The target is a SnoaL-like domain-containing protein. Its site consists mostly of loops, flanked by helices, and mixes aromatic residues and prolines with charged side chains.

Target sequence: MSERDKAWQPEDLTRLFVERVNARDAEGIAALYEPDAVMAYPPGSVTVGREAIHAFWAKVLPQLPPFEQEAPLPTLASGDIALTSTPPKDGAGARAQVVRRQPDGSWLRLIDQPEFTTPPA

The binder is a nanobody (VHH), starting from: EVQVVESGGGLVQPGGSLRLSCAASGFLDLFKLFLMAWYRQAPGNQHERVAIILSLGRQEYRDSVKGRFTISRDNAKNTGYLQMNSLKSEDTAVYYCATFFTPLGISRDEYAYWGQGTQVTVSS

Here is the predicted structure of the unmutated complex.
């Protein structure tokens, strides 16, 4: 089934991500990213490109508990680029994504920093 | 199917030591992606985080246990540890291990896998 909802505003990406995790839909998660997007995960590494992001989520999803929707911070937008973010919580760092408006008006993730971490010394 | 089980609690004199273990199962080779924390709860009190170890090994501690407790993990054995030295009567509590996957928008408390707890009693 190829009729997945699109993100029509930047914040939709955060909501759709959680919905697709809970549906265990690795292909749908990867579809939230541009073909050459980068995800700074797993910690200490970078996953580059939609295909690699798909493979990562396909491996990880069976081990994860259900996610709850987040209340993101207000989106910062400049033209066709926006920053979405979620504040830090106990022991976990902030999350942020650079997202870009597509020619059809939908939004995709270009850069995903799912947890800011201190680099090793 | 995924679960964690604590062990290593017991009765100890003030100034003594205990080592708690947190054995994780059902994670396959993905345990290394999860954060691990130790919480404790004394009767009549709120539970509180004692220590946390991040997936890359960075550690954080509650001020009252710094220098006395050490959190660690062995990802090859899917096991976490809490070494507790110089124990005080104030450390008496049920200790819980929690693991959770945080970098992608989950609440730690609502998505954590929690153990049943192990009792630590510090008494003369």
């Amino acid at each position: 089934m190829s009729e997945r909802d699109k993100a029509w505003q930047p914040e939709d990406l955060t909501r759709l991500f959680v919905e697709r995790v809970n549906a265990r839909d690795a292909e749908g998660i990867a579809a939230l990213y541009e073909p050459d997007a980068v995800m700074a995960y797993p910690p200490g590494s970078v996953t580059v490109g939609r295909e690699a992001i798909h493979a990562f989520w396909a491996k990880v999803l069976p081990q994860l508990p259900p996610f709850e929707q987040e209340a993101p911070l207000p989106t910062l937008a400049s033209g066709d680029i926006a920053l979405t973010s979620t504040p830090p919580k106990d022991g976990a760092g902030a999350r942020a994504q650079v997202v870009r408006r597509q020619p059809d008006g939908s939004w995709l993730r270009l850069i995903d920093q799912p947890e800011f971490t201190t680099p090793p010394a | 199917e995924v679960q964690v089980v604590e062990s290593g609690g017991g009765l100890v004199q003030p100034g003594g030591s205990l080592r708690l273990s947190c054995a994780a199962s059902g994670f396959l080779d993905l345990f290394k992606l999860f954060l691990m924390a130790w919480y404790r709860q004394a009767p009549g009190n709120q539970h509180e985080r004692v220590a946390i170890i991040l997936s890359l090994g960075r550690q954080e501690y509650r001020d009252s246990v710094k220098g006395r407790f050490t959190i660690s993990r062995d990802n090859a054995k899917n096991t976490g540890y809490l070494q507790m030295n110089s124990l005080k009567s104030e450390d008496t509590a049920v200790y819980y291990c929690a693991t959770f996957f945080t970098p992608l928008g989950i609440s730690r408390d609502e998505y954590a896998y929690w153990g049943q707890g192990t009792q630590v009693t510090v008494s003369s």

Residues are numbered sequentially along each chain, not by an antibody scheme. Every structure and binding outcome here is computed, not measured. Each trial is compared with the parent sequence, the best design so far.

## Trial 1

The starting binder has no reliable placement on the target, so its contacts are unknown. What does D29→R + R108→S, in CDR1 and CDR3, do?

Prediction: The modelled interaction gets weaker. The binder remains unplaced, so contacts cannot explain why.

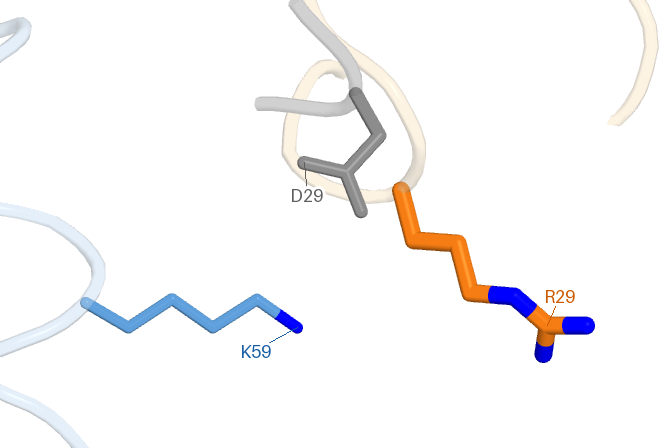
D29→R near target K59, with the old side chain gray, the new one orange and target residues blue. Each close-up shows one of several predicted models, with close polar atoms joined by dashes; the description keeps to bonds found in a majority of the models.

## Trial 2

What follows from F34→Q + T102→W + Y111→I, which redistributes aromatic side chains among positions without known contacts?

Prediction: Predicted affinity decreases, again with no dependable structure to interpret.

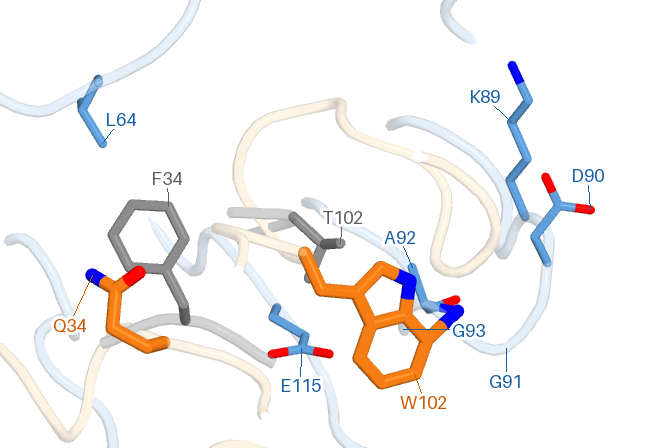
T102→W + F34→Q, with target L64, K89 to G93 and E115.

## Trial 3

Y111→M + Y113→M replaces two CDR3 tyrosines, neither with an established partner. Do flexible methionines make a difference?

Prediction: The modelled interaction stays about the same and the placement remains uncertain. The parent sequence is kept.

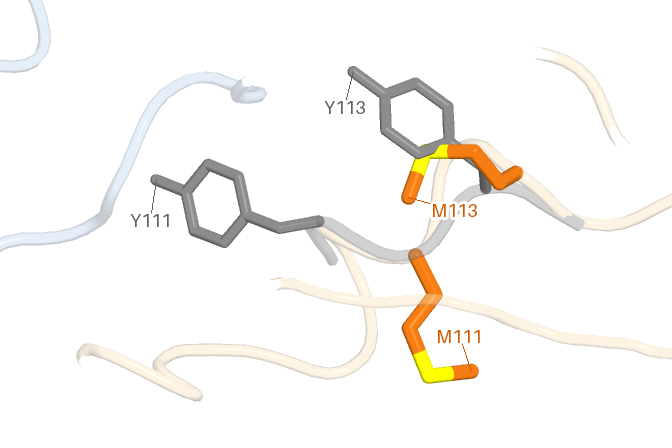
Y111→M + Y113→M, with the old binder laid onto the new pose.

## Trial 4

What happens when L104→R + I106→Y puts a charge and a polar ring at two aliphatic CDR3 positions whose contacts are unknown?

Prediction: Predicted affinity increases, and both changes enter the parent sequence. The binder now has a defined pose. Its R104 lies against target F67 and forms a salt bridge with target E70, despite the target's positive R95 nearby. Binder Y106 rests on target D90 and G91, hydrogen-bonding to the latter's backbone. These directional interactions may anchor CDR3, though neither change can be credited alone.

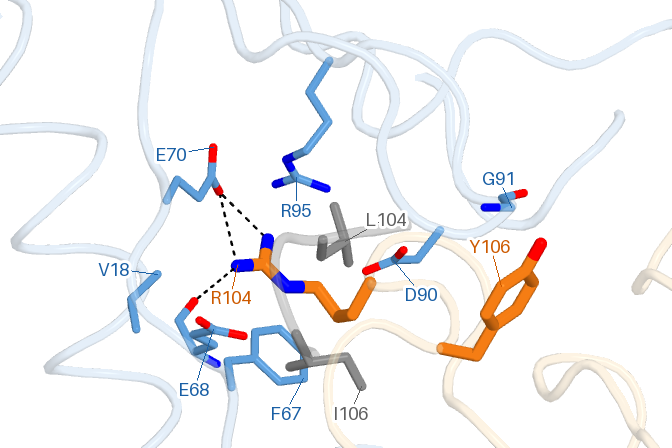
L104→R + I106→Y, with target F67, E70, D90, G91 and R95, and the old binder laid onto the new pose.

## Trial 5

In CDR1, L28 grazes target Q63, while L33 sits against target P42 and F56. How does L28→N + L33→M fare?

Prediction: The modelled interaction gets stronger, and both changes are carried forward. Binder N28 remains marginal. M33 keeps the leucine's partners, adds target Y41 and V60, and makes a backbone hydrogen bond to that tyrosine. Binder K32 gains target P42, and binder Y111 moves from target F67 to P65. Unbranched methionine plausibly fits this hydrophobic patch better, although its effect is not isolated.

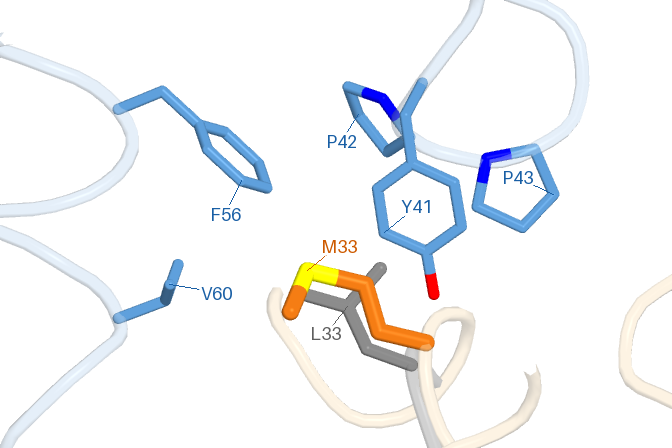
L33→M among target Y41, P42, F56 and V60.

## Trial 6

Binder F34 touches target L64, and binder F101 lies against target Y41, L64 and F67. What is the effect of F34→T + F101→I?

Prediction: Predicted affinity decreases sharply, and the binder can no longer be placed reliably. Smaller, branched side chains probably cannot cover the hydrophobic surface that the rings do.

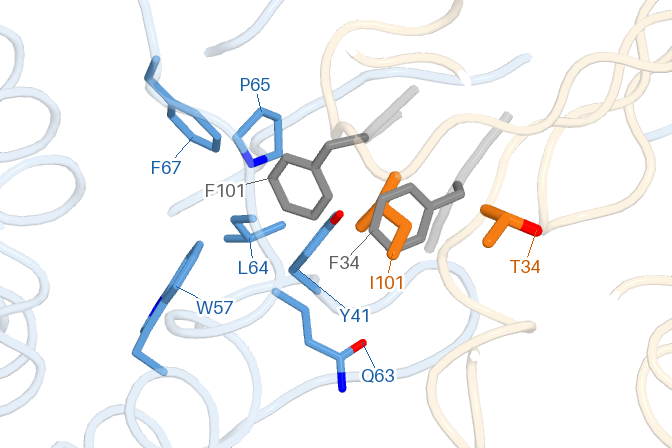
F101→I + F34→T, with target Y41, L64 and F67.

## Trial 7

In CDR2, S55 and R58 only brush target P43 and P120, respectively. In CDR3, P103 rests on target Y41. What comes of S55→P + R58→S + P103→I?

Prediction: The modelled interaction weakens. Binder I103 adds target F56, W57 and F67, and binder S58 settles against target P120. However, the pose shifts, and binder F101 loses target Y41 and F67. The isoleucine may compete with that phenylalanine for the same patch.

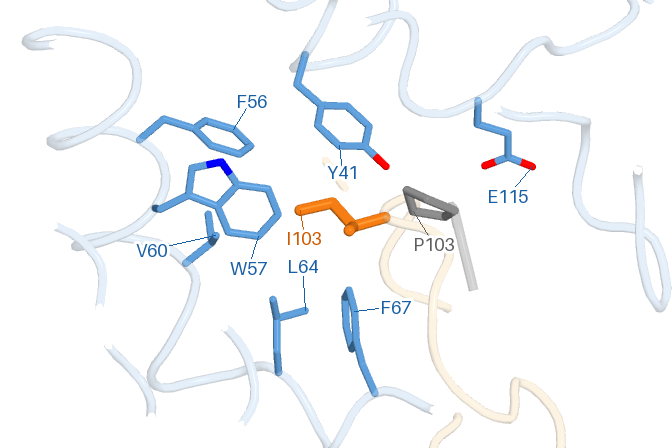
P103→I beside target Y41, F56, W57 and F67.

## Trial 8

Binder L56 and P103 contact target P43 and Y41, respectively, and binder G105 skims target D90 and A92. How does L56→V + P103→L + G105→R compare?

Prediction: Predicted affinity decreases. Binder L103 adds target W57, F67 and P114, and binder R105 hydrogen-bonds to the target backbone at P87 and G93. Yet existing hydrogen bonds to target E68 and E115 disappear, and the new arginine presses against target R95. Repulsion and loop rearrangement may outweigh the gains.

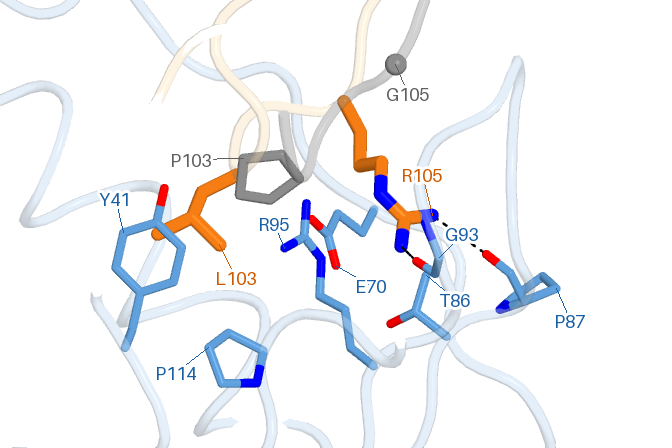
G105→R + P103→L, with target Y41, P87, G93 and R95, and the old binder laid onto the new pose.

## Trial 9

Binder L30 touches target V60, while binder Y113 lies on target Q63 and hydrogen-bonds to its backbone. What does L30→I + Y113→H bring?

Prediction: The result is a weaker modelled interaction. Binder I30 adds target Q63, but H113 finds no lasting partner, and binder R104 loses target F67 and E68. Histidine may be too short to replace the tyrosine's hydrogen bond.

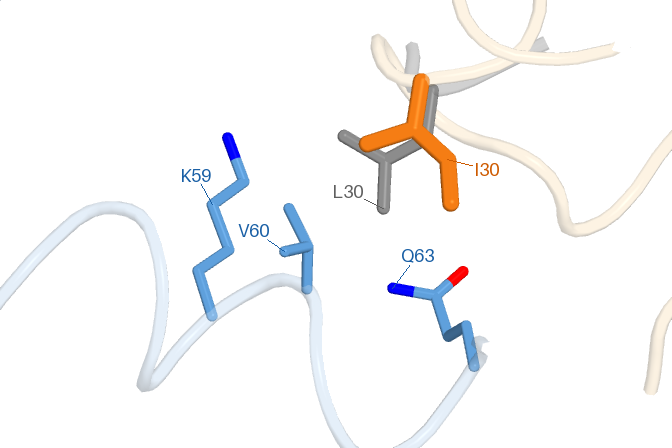
L30→I near target K59, V60 and Q63.

## Trial 10

Binder F101 covers target Y41, L64 and F67, and binder R108 forms a salt bridge with target E68. Where does F101→D + R108→N lead?

Prediction: The modelled interaction gets much weaker, leaving no trustworthy pose. Putting a charge against a hydrophobic patch while removing an ion pair is likely costly.

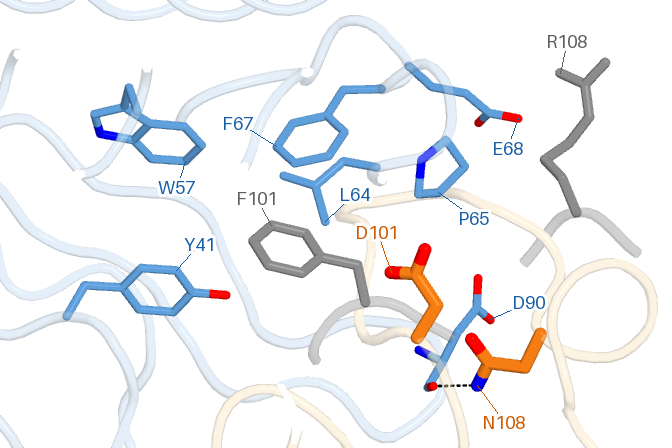
F101→D + R108→N, with target Y41, L64, F67 and E68.

## Trial 11

Binder K32 touches target P42, binder M33 spans target Y41, P42, F56 and V60, and binder F101 occupies the adjoining patch. What about K32→N + M33→I + F101→I?

Prediction: A large decrease in predicted affinity follows, and the placement becomes uncertain. Both trials containing F101→I end this way, suggesting that the ring matters, though neither tests it alone.

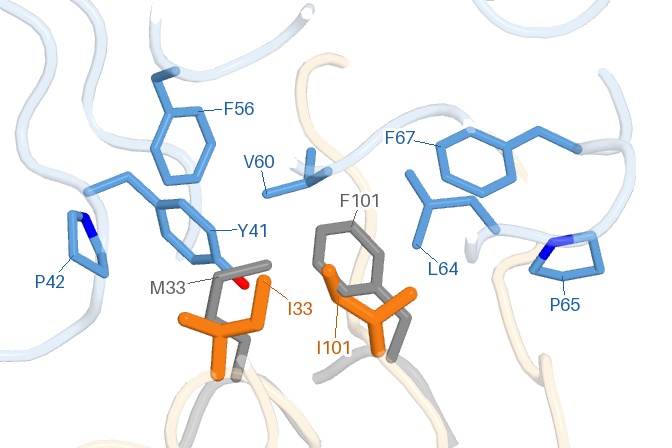
M33→I + F101→I, with target Y41, P42, F56, L64 and F67.

## Trial 12

Binder L54 has only glancing contact with target G91, and binder S107 sits against target D90. What does L54→G + S107→D do?

Prediction: Predicted affinity decreases. Binder D107 holds no stable contact, and the pose shifts so that binder R49 pairs with target D90. Binder P103 and R104 lose target Y41 and F67, respectively. Repulsion between the two aspartates is a plausible cause.

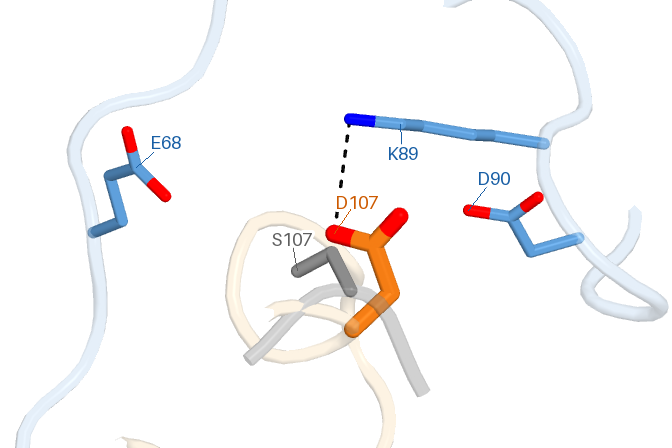
S107→D near target E68, K89 and D90.

## Trial 13

Binder T102 hydrogen-bonds to target Y41 and E115, binder S107 touches target D90, and binder Y111 lies along target P65, P66 and E68. How does T102→N + S107→R + Y111→S fare?

Prediction: The modelled interaction becomes far weaker, and no clear pose remains. Losing the tyrosine ring against the prolines may contribute, as may crowding by the arginine.

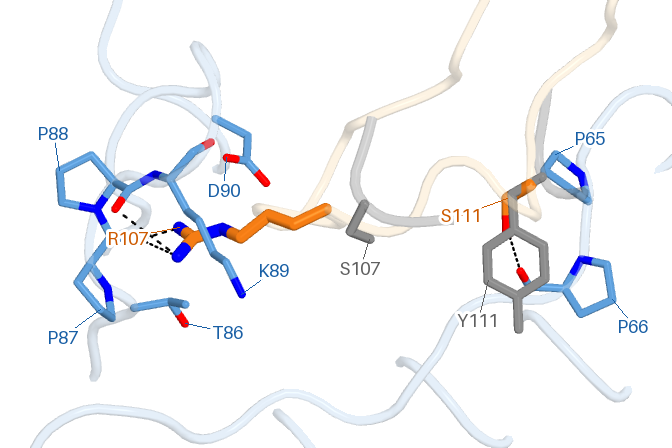
S107→R + Y111→S, with target P65, P66, K89 and D90.

## Trial 14

T102→V + Y113→N removes the binder threonine's hydroxyl from beside target Y41 and E115, and the tyrosine from target Q63. What results?

Prediction: Predicted affinity decreases greatly. Binder V102 touches target A92, while N113 has no steady partner. Binder R104 and Y106 lose hydrogen bonds to the target backbone at E68 and D90, suggesting a disturbance across CDR3.

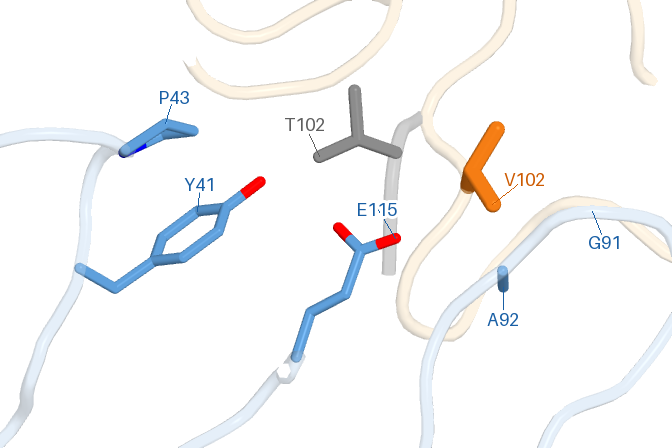
T102→V, with target Y41, A92 and E115.

## Trial 15

Binder R58 grazes target P120, binder T102 hydrogen-bonds to target Y41 and E115, and binder D109 has no consistent contact. What follows from R58→S + T102→A + D109→E?

Prediction: The modelled interaction gets much stronger, and all three changes are kept. Binder S58 hydrogen-bonds to the backbone of target T118, while E109 remains unengaged. Binder A102 only brushes target G91, A92 and E115, but neighbouring P103 gains a backbone hydrogen bond to target R95. The threonine's hydrogen bonds thus appear dispensable. Alanine may let the loop settle where the larger asparagine and valine do not, though each comes with other changes.

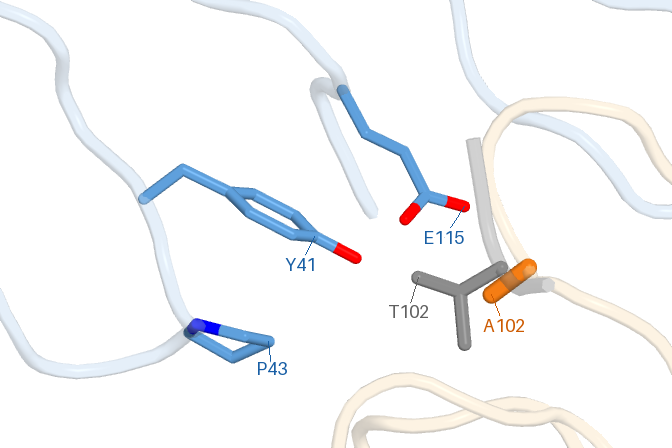
T102→A near target Y41, P43 and E115.

## What the predictions favor

The best design comes from trial 15 and carries L28→N + L33→M + R58→S + T102→A + L104→R + I106→Y + D109→E. Its predicted affinity is far above the starting design's, and its interface is modelled with moderate confidence.

Final sequence: EVQVVESGGGLVQPGGSLRLSCAASGFNDLFKMFLMAWYRQAPGNQHERVAIILSLGSQEYRDSVKGRFTISRDNAKNTGYLQMNSLKSEDTAVYYCATFFAPRGYSREEYAYWGQGTQVTVSS

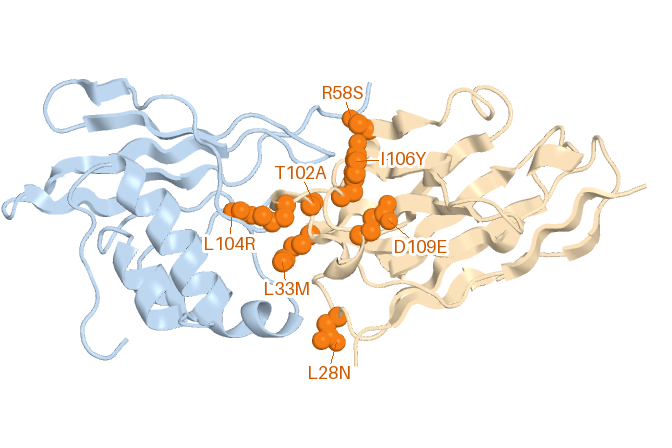
The final complex, with the target pale blue, the binder pale orange and side chains that differ from the start as orange spheres.

Because every trial combines changes, preferences at single positions are inferences. The predictions favor hydrophobic cover around target Y41, F56, L64 and F67, supplied by the binder's flexible M33 and aromatic F101. They favor arginines at binder positions 104 and 108, facing target E70 and E68. Tyrosines suit binder positions 106, 111 and 113, which meet target D90 and G91, P65 and P66, and Q63, respectively. The binder's compact A102 and P103 appear to suit the CDR3 loop, while S58 occurs in both a weaker and a stronger modelled interaction.

The predictions disfavor removing the binder's interface rings, especially F101, and placing larger aliphatic side chains at binder position 103. They also argue against a positive charge at binder position 105, beside target R95, or a negative one at 107, beside target D90. New contacts seem to help little when they displace the existing anchors.